The target, a DUF600 family protein from Eubacteriales: MNLDFQDIFNELLNILPSGWENAIFMAEYTSGSYSMRCYSKESNNNYINVMKMKGISKPQVIKTYKALNDIFQKERMELVESSWYAITLKFDKNGKFSSDFDYNSHEENVLEYLEQWEQKNVL

The starting design, an 88-residue minibinder: MKEEKKLIKKTVEEILKIASKNPKNEYGLYDLNEEEILEITDIIDEFIDEMKKRGKGEEFKELDKLNSFDSSGKGLILILEKLEKELK

This is the structural model for those sequences.
Amino acid sequence: MNLDFQDIFNELLNILPSGWENAIFMAEYTSGSYSMRCYSKESNNNYINVMKMKGISKPQVIKTYKALNDIFQKERMELVESSWYAITLKFDKNGKFSSDFDYNSHEENVLEYLEQWEQKNVL
Amino acid sequence: MKEEKKLIKKTVEEILKIASKNPKNEYGLYDLNEEEILEITDIIDEFIDEMKKRGKGEEFKELDKLNSFDSSGKGLILILEKLEKELK
């Protein structure tokens, strides 16, 4: 595992709103497809998907996700026998950071997986 | 009720008009470019907002989870399957 988390964090800073305090990012890989989502909150507010926030450029979010895909796919191609299928990143404004990897494919039950992921991490 | 199915049908037709510009790949998914992803995402968001106004937001809440950035449209296929199921 040799992900450059500083590069990942720098990319994600491009889509976090002014005043963010906590953020959660998730990427999932399926056959021929990937999806990404990023949630942000400030103070005692609830997490909000950055794609739904006013003042956030949707084209910039897509550009950021494409750049992150380049980083992740390089790592995934280097992992011959133990490639991960999902990554969750949690971080705050002070630089506290954690990562979690799911090594199982959930392609057969994407909606159920996303619902469980949201309940655990965002709600 | 009849008007809701008309809106669902219109939404599916608008999505397919954009997505079908690309042939499906070997995984049965549309290879969408960034502009197509933005357009389709907006169409789906507008549909979800309209269903919330009609008191039907809970019935379509999973579309928000599936309407994320997806380079080859796996989420889109699942959204279309849900919408087409509601037309029956």
């Amino acid at each position: 595992m040799n992900l450059d988390f500083q590069d990942i964090f720098n990319e994600l800073l491009n889509i976090l709103p002014s005043g963010w305090e906590n953020a959660i990012f998730m990427a999932e890989y399926t056959s021929g497809s990937y999806s990404m989502r990023c949630y942000s909150k400030e103070s005692n507010n609830n997490y909000i998907n950055v794609m739904k926030m006013k003042g956030i450029s949707k084209p910039q979010v897509i550009k950021t996700y494409k750049a992150l895909n380049d980083i992740f796919q390089k790592e995934r191609m280097e992992l011959v026998e133990s490639s991960w299928y999902a990554i969750t990143l949690k971080f705050d404004k002070n630089g506290k950071f954690s990562s979690d990897f799911d090594y199982n494919s959930h392609e057969e039950n994407v909606l159920e997986y996303l619902e469980q992921w949201e309940q655990k991490n965002v709600l | 009720m009849k008007e809701e199915k008309k809106l669902i049908k219109k939404t599916v037709e608008e999505i397919l008009k954009i997505a079908s510009k690309n042939p499906k790949n070997e995984y049965g998914l549309y290879d969408l470019n960034e502009e197509e992803i933005l357009e389709i995402t907006d169409i789906i968001d507008e549909f979800i907002d309209e269903m919330k106004k009609r008191g039907k937001g809970e019935e379509f809440k999973e579309l928000d989870k599936l309407n994320s950035f997806d380079s080859s449209g796996k989420g889109l296929i699942l959204i279309l399957e849900k919408l087409e199921k509601e037309l029956k």

The site on the target has a strand region, around Ser33 to Arg37, and two helical patches. One patch, with Met51, Lys52, Lys58 and Ile62, faces the binder's second helix. The other, from Val110 to Glu118, meets its third and fourth helices, and the binder loop connecting these runs along the strand. All the structures and binding effects here are computed predictions and may be mistaken. Each mutant is made from, and compared with, the best design so far, the baseline.

Thr41Ile leaves predicted binding about the same. In the binder's second helix, the threonine has no consistent partner, while isoleucine reaches target Met51. That added hydrophobic contact brings no clear gain, and the edit is not kept.

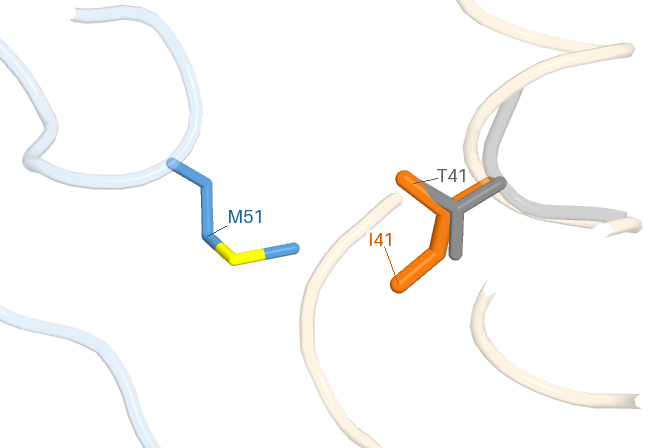
Thr41Ile beside target Met51, with the old side chain in gray, the new one in orange and the target in blue. Throughout, dashed lines are the polar contacts of just the one model drawn; the discussion ignores those that don't recur across predictions.

Leu38Glu + Ser71Leu also ranks level with the baseline. Glutamate stays against target Lys58 and Pro59 but gives up Ile62. In the loop, leucine still touches target Tyr34, without the serine's backbone hydrogen bond. The edits may be individually harmless or may offset each other, and neither is retained.

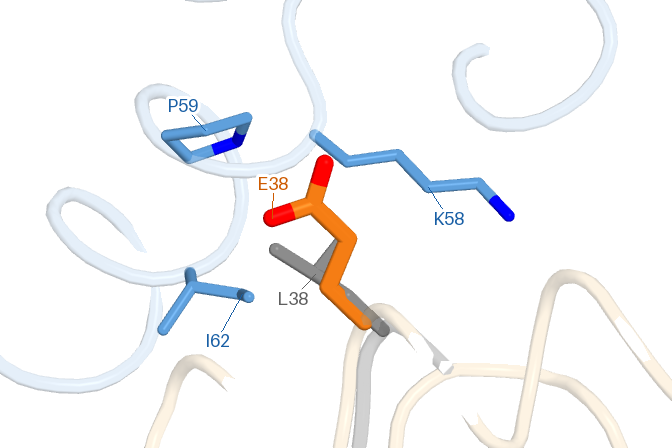
Leu38Glu with target Lys58, Pro59 and Ile62.

Leu78Lys is predicted to bind more weakly. This fourth-helix leucine rests against target Val110, whereas lysine finds no stable partner, and binder residues 62 and 65 lose target Leu111 as well. A charged side chain is probably a poor cover for this greasy patch.

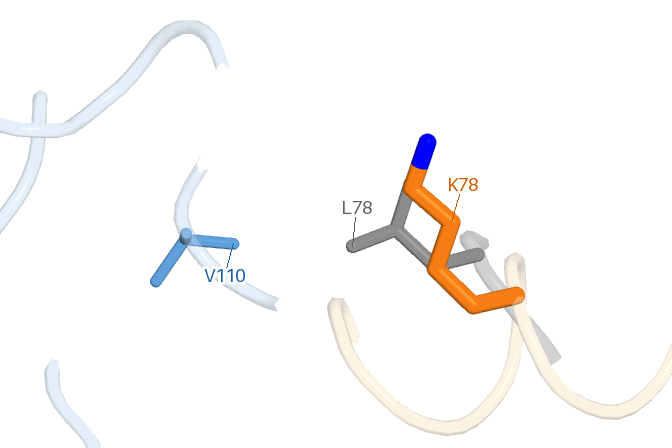
Leu78Lys with target Val110.

With Lys65Leu, the modelled interaction gets stronger. The lysine, in the third helix, lies along target Leu111, Glu115 and Glu118 and forms a salt bridge with Glu118. Leucine gives up the bridge and exchanges Leu111 for Leu114, still touching both glutamates. Nonpolar packing seems to be worth more here than an exposed ion pair. This mutant becomes the baseline.

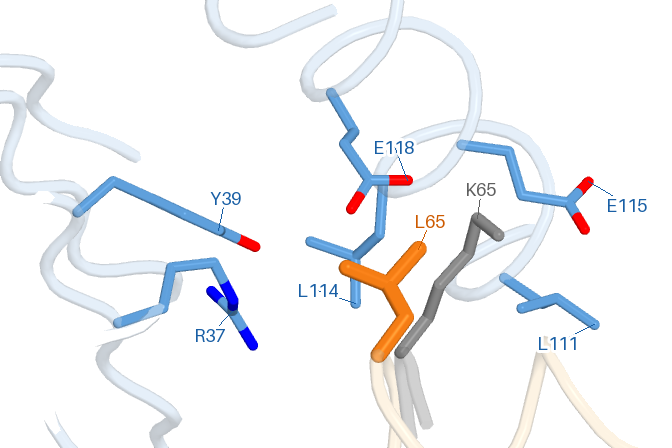
Lys65Leu among target Arg37, Tyr39, Leu111, Leu114, Glu115 and Glu118.

Leu66Glu is predicted to destabilize the complex greatly. Leucine sits against target Leu111, and glutamate touches both Leu111 and Leu114, which likely puts a carboxylate where it is costly to shed water. New polar contacts elsewhere, including a salt bridge from binder Lys74 to target Glu107, do not compensate.

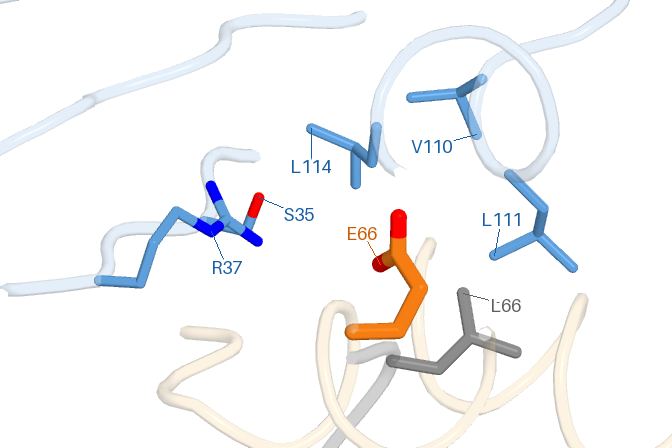
Leu66Glu with target Ser35, Arg37, Val110, Leu111 and Leu114.

Leu66Met is a poorer predicted binder too, though by less. Methionine is hydrophobic and keeps target Leu111, so the contacts don't explain the drop. Leucine's branched, less flexible shape may simply fit better.

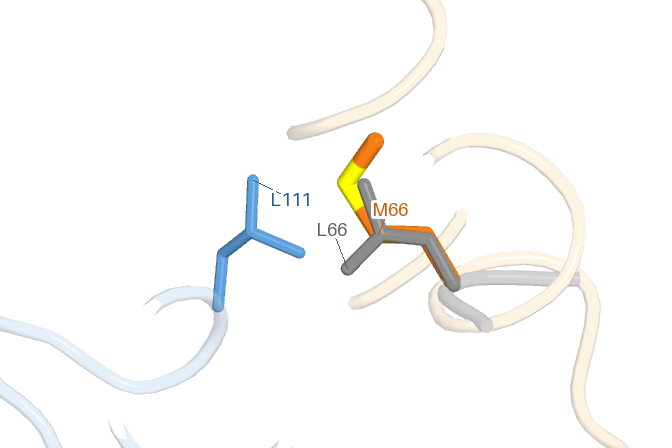
Leu66Met against target Leu111.

Leu65Ala ranks far lower. Where leucine lies against target Leu114, Glu115 and Glu118, alanine only grazes Arg37, Leu114 and Glu118. The salt bridge from binder Asp45 to target Lys58 also goes. A methyl group is apparently too small to fill this space.

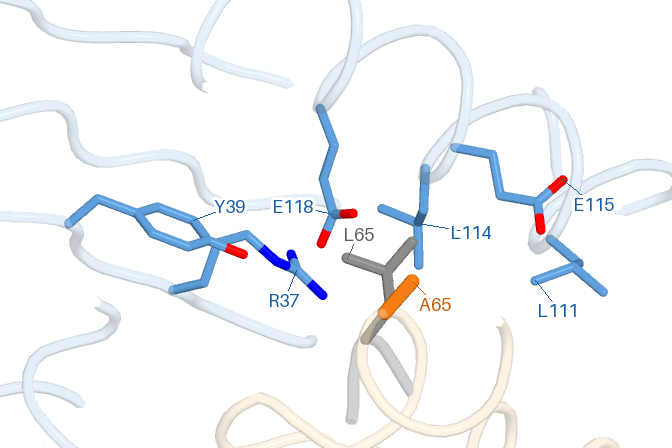
Leu65Ala among target Arg37, Tyr39, Leu111, Leu114, Glu115 and Glu118.

Glu34Ser + Asp42Glu makes no real difference to predicted binding. Serine replaces a contact with target Ile62 and a salt bridge to target Lys66 with a hydrogen bond to that lysine. The longer acid at 42 loses the bridge to target Lys58 and just brushes it. These second-helix ion pairs look dispensable, and the baseline stays.

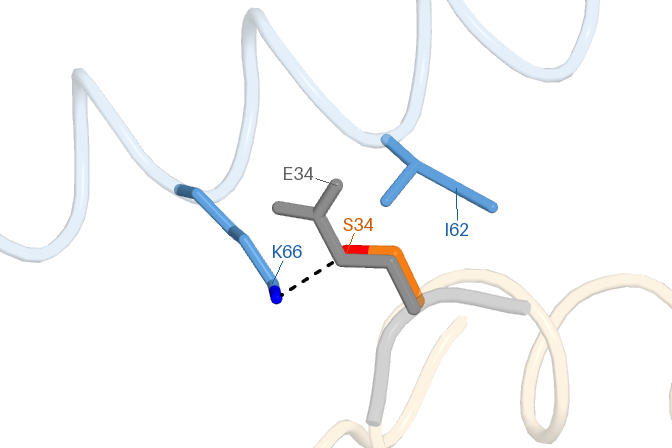
Glu34Ser with target Ile62 and Lys66.

For Asp45Pro + Leu78Tyr, the modelled interaction gets much weaker. Proline loses the aspartate's salt bridges to target Lys52 and Lys58, and it is an awkward residue inside a helix. Tyrosine skims target Glu107, Glu108 and Val110 instead of settling on the valine as leucine does. Either edit could be responsible.

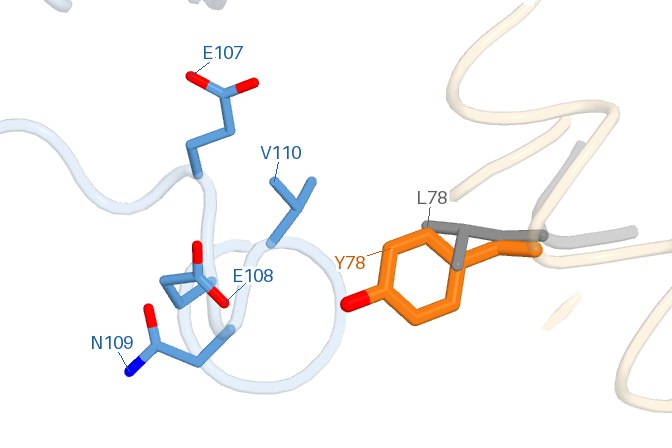
Leu78Tyr beside target Glu107, Glu108, Asn109 and Val110.

Ser68Gly + Phe69Leu is predicted to bind more tightly. Glycine drops the serine's hydrogen bond to target Arg37 and lightly touches Met51. Phenylalanine contacts only target Ile62 in this baseline, while leucine nestles among Met51, Lys58, Val61 and Ile62. Binder Asp70 also shifts its hydrogen bond from target Ser33 to the Met36 backbone. Glycine's flexibility may let the loop seat the leucine, although the two contributions cannot be separated. Both edits join Leu65 in the new baseline.

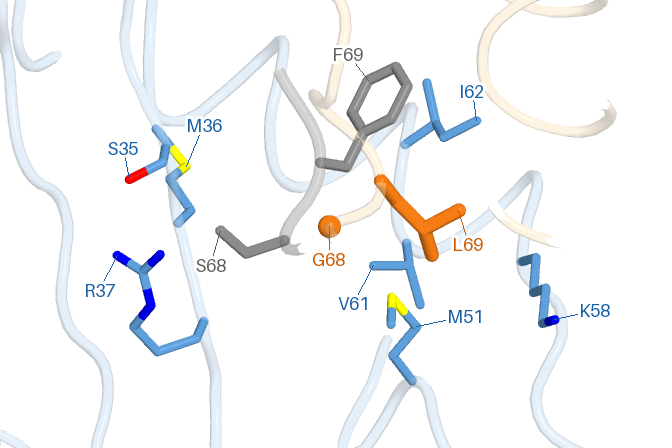
Phe69Leu and Ser68Gly with target Ser35, Met36, Arg37, Met51, Lys58, Val61 and Ile62.

Asp70Lys is a far poorer predicted binder. Aspartate lies against target Tyr34 and Ser35 and hydrogen-bonds to the Met36 backbone. Lysine loses that bond and hardly meets the strand, while binder Leu69 and Leu78 lose target Lys58 and Val110, respectively. A short hydrogen-bond acceptor probably holds the loop in place in a way a long amine cannot.

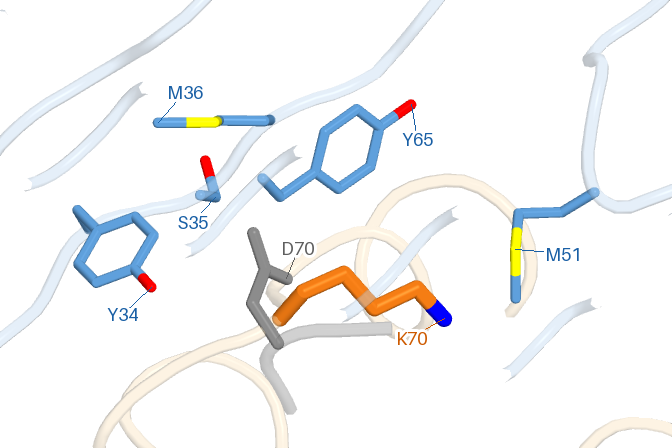
Asp70Lys with target Tyr34, Ser35, Met36, Met51 and Tyr65.

Asp45Asn + Leu65Met ranks much lower. Neutral asparagine cannot keep the salt bridges to target Lys52 and Lys58. Methionine touches target Leu114 and Glu118, but lacks the Glu115 contact and the backbone hydrogen bond to Arg37 that Leu65 makes in this baseline. Binder Asp70 loses its bond to target Met36 too, so the damage may be spread across the interface.

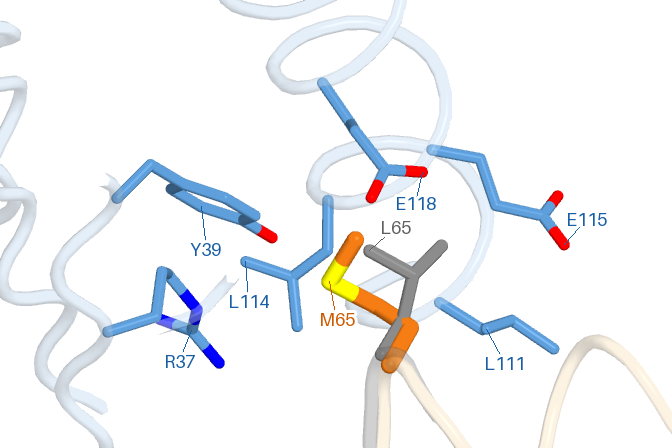
Leu65Met among target Arg37, Tyr39, Leu111, Leu114, Glu115 and Glu118.

Predicted binding is essentially unchanged by Glu62Arg + Lys74Gln. Arginine keeps target Leu111 and adds a contact and salt bridge with Glu115, while glutamine loses the backbone hydrogen bond from position 74 to target Ser33. The binder shifts on the target, with its Leu69 leaving Met51 and Lys58 for Tyr34. Gains and losses seem to balance, and the edits are set aside.

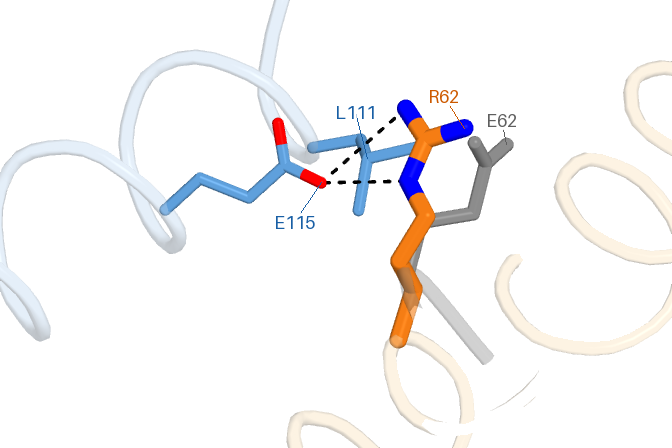
Glu62Arg with target Leu111 and Glu115.

Leu65Ile + Leu69Ile is predicted to destabilize the complex severely. Binder Ile65 gains target Leu111 and Leu114 but loses Glu118 and the bond to Arg37. Binder Ile69 keeps target Met51 and Ile62, trading Lys58 and Val61 for Tyr65, and the bond from binder Asp70 to target Met36 breaks. Since leucine and isoleucine are isomers, branching next to the backbone probably suits at least one position badly.

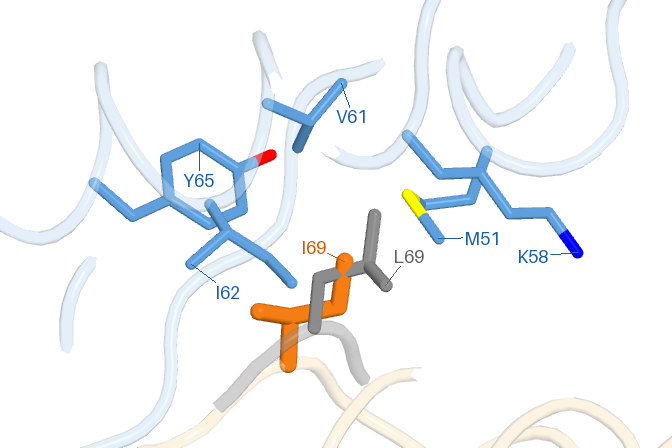
Leu69Ile with target Met51, Lys58, Val61, Ile62 and Tyr65.

Leu65Trp + Leu78Val is predicted to bind much more weakly. Tryptophan covers target Leu114, Glu115 and Glu118 and hydrogen-bonds to Glu118, though the bond to Arg37 goes. The shorter valine moves from target Val110 to Leu111. Binder Glu62 and Leu66 lose target Leu111, and binder Leu69 loses Met51, so the big ring may be displacing its neighbors, but the valine could share the blame.

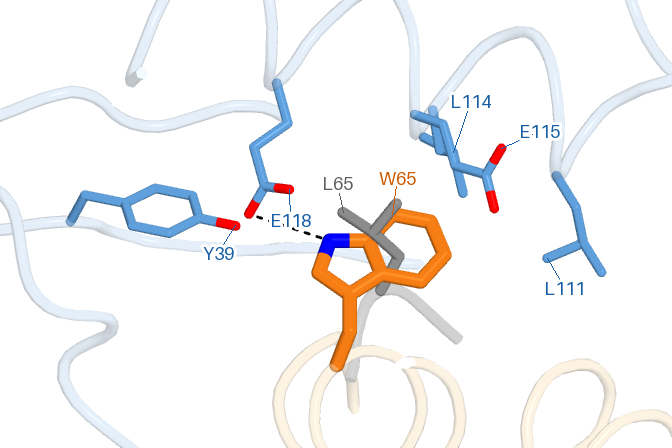
Leu65Trp with target Tyr39, Leu111, Leu114, Glu115 and Glu118.

With Gly68Trp + Leu69Trp, the modelled interaction weakens sharply. Binder Trp68 spreads over target Ser35, Arg37 and Leu114, hydrogen-bonding to Ser35, where glycine made almost no contact. Binder Trp69 keeps target Ile62 but abandons Met51, Lys58 and Val61 for Tyr34, Tyr65 and Lys66. Binder Asp70 switches from target Met36 back to Ser33. This much bulk appears to push the loop out of its seat.

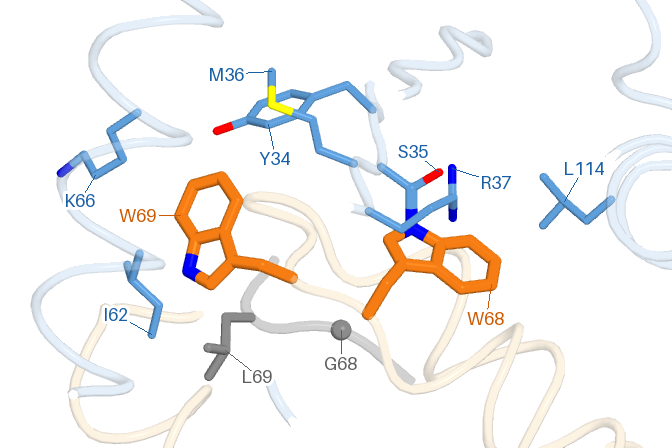
Leu69Trp and Gly68Trp with target Tyr34, Ser35, Met36, Arg37, Ile62, Lys66 and Leu114.

Leu65Tyr + Gly73His falls far below the baseline in the ranking. Tyrosine hydrogen-bonds to the target Leu114 backbone and keeps Glu118, but loses Glu115 and the bond to Arg37. Histidine, like the loop glycine it replaces, scarcely engages the target near Ser33. The costlier change may be indirect, as binder Leu69 comes away from target Met51, Lys58 and Val61.

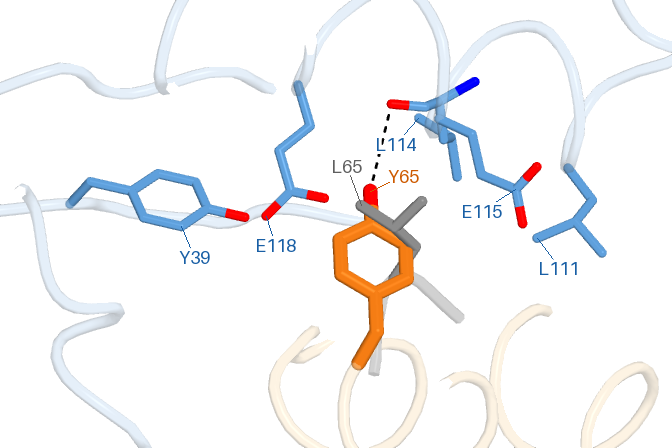
Leu65Tyr with target Tyr39, Leu111, Leu114, Glu115 and Glu118.

Asp70Tyr is a poorer predicted binder. Tyrosine gives up the side-chain bond to target Met36 and reaches Met51, Ile62 and Tyr65, while binder Leu69 loses Met51, Lys58 and Val61. The ring seems to take over the leucine's place, with the loop forming new hydrogen bonds to the target Tyr34 and Met36 backbone. That substitute arrangement may be why the loss is smaller than with lysine.

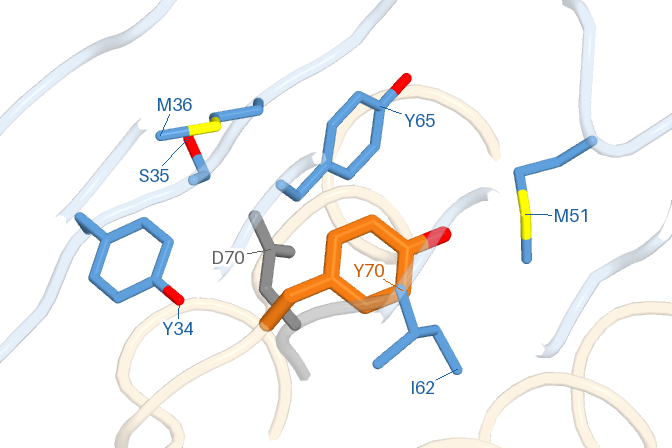
Asp70Tyr with target Tyr34, Ser35, Met36, Met51, Ile62 and Tyr65.

Asp42Leu + Glu62Asp is predicted to bind more weakly. Leucine touches target Lys58 without the salt bridge, and binder Leu38 and Leu69 lose that lysine. The aspartate at 62 keeps target Leu111 but sits close to the like charge of Glu115. Position 42 lost its bridge earlier without evident cost, so repulsion or disturbed packing is the likelier explanation.

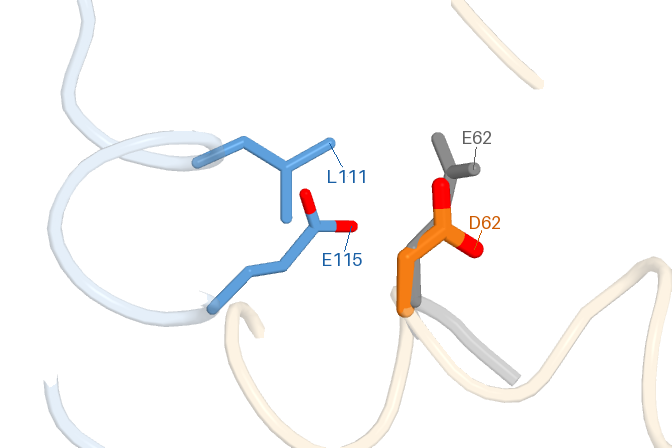
Glu62Asp with target Leu111 and Glu115.

The best design overall carries Lys65Leu + Ser68Gly + Phe69Leu. It ranks far higher than the start, and its interface is modelled with confidence.

Its sequence: MKEEKKLIKKTVEEILKIASKNPKNEYGLYDLNEEEILEITDIIDEFIDEMKKRGKGEEFKELDLLNGLDSSGKGLILILEKLEKELK

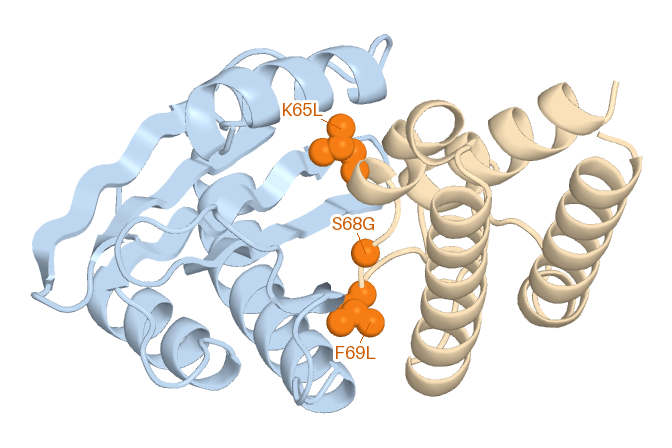
The final complex, with the target in pale blue, the binder in pale orange and side chains that differ from the start as orange spheres.

Against this target, the predictions favor leucine-sized hydrophobic side chains at binder position 65, on the helix bearing target Glu115 and Glu118; at 66, against Leu111; at 78, against Val110; and at 69, among Met51, Lys58, Val61 and Ile62. In the binder loop, they favor Gly68 together with Leu69, and Asp70 bonded to the target Met36 backbone. Binder Asp45, paired with target Lys52 and Lys58, looks worth keeping, though it is only ever changed alongside another edit. Binder positions 34, 38, 41 and 71 appear more forgiving.

The predictions disfavor charges at binder positions 66 and 78, lysine or alanine at 65, and lysine or tyrosine at 70. Mutants that put large rings or isoleucine at 65 or 69 also rank much lower, although always with a second edit. Extra contacts alone are not expected to help, and the shape of the side chain seems to matter more.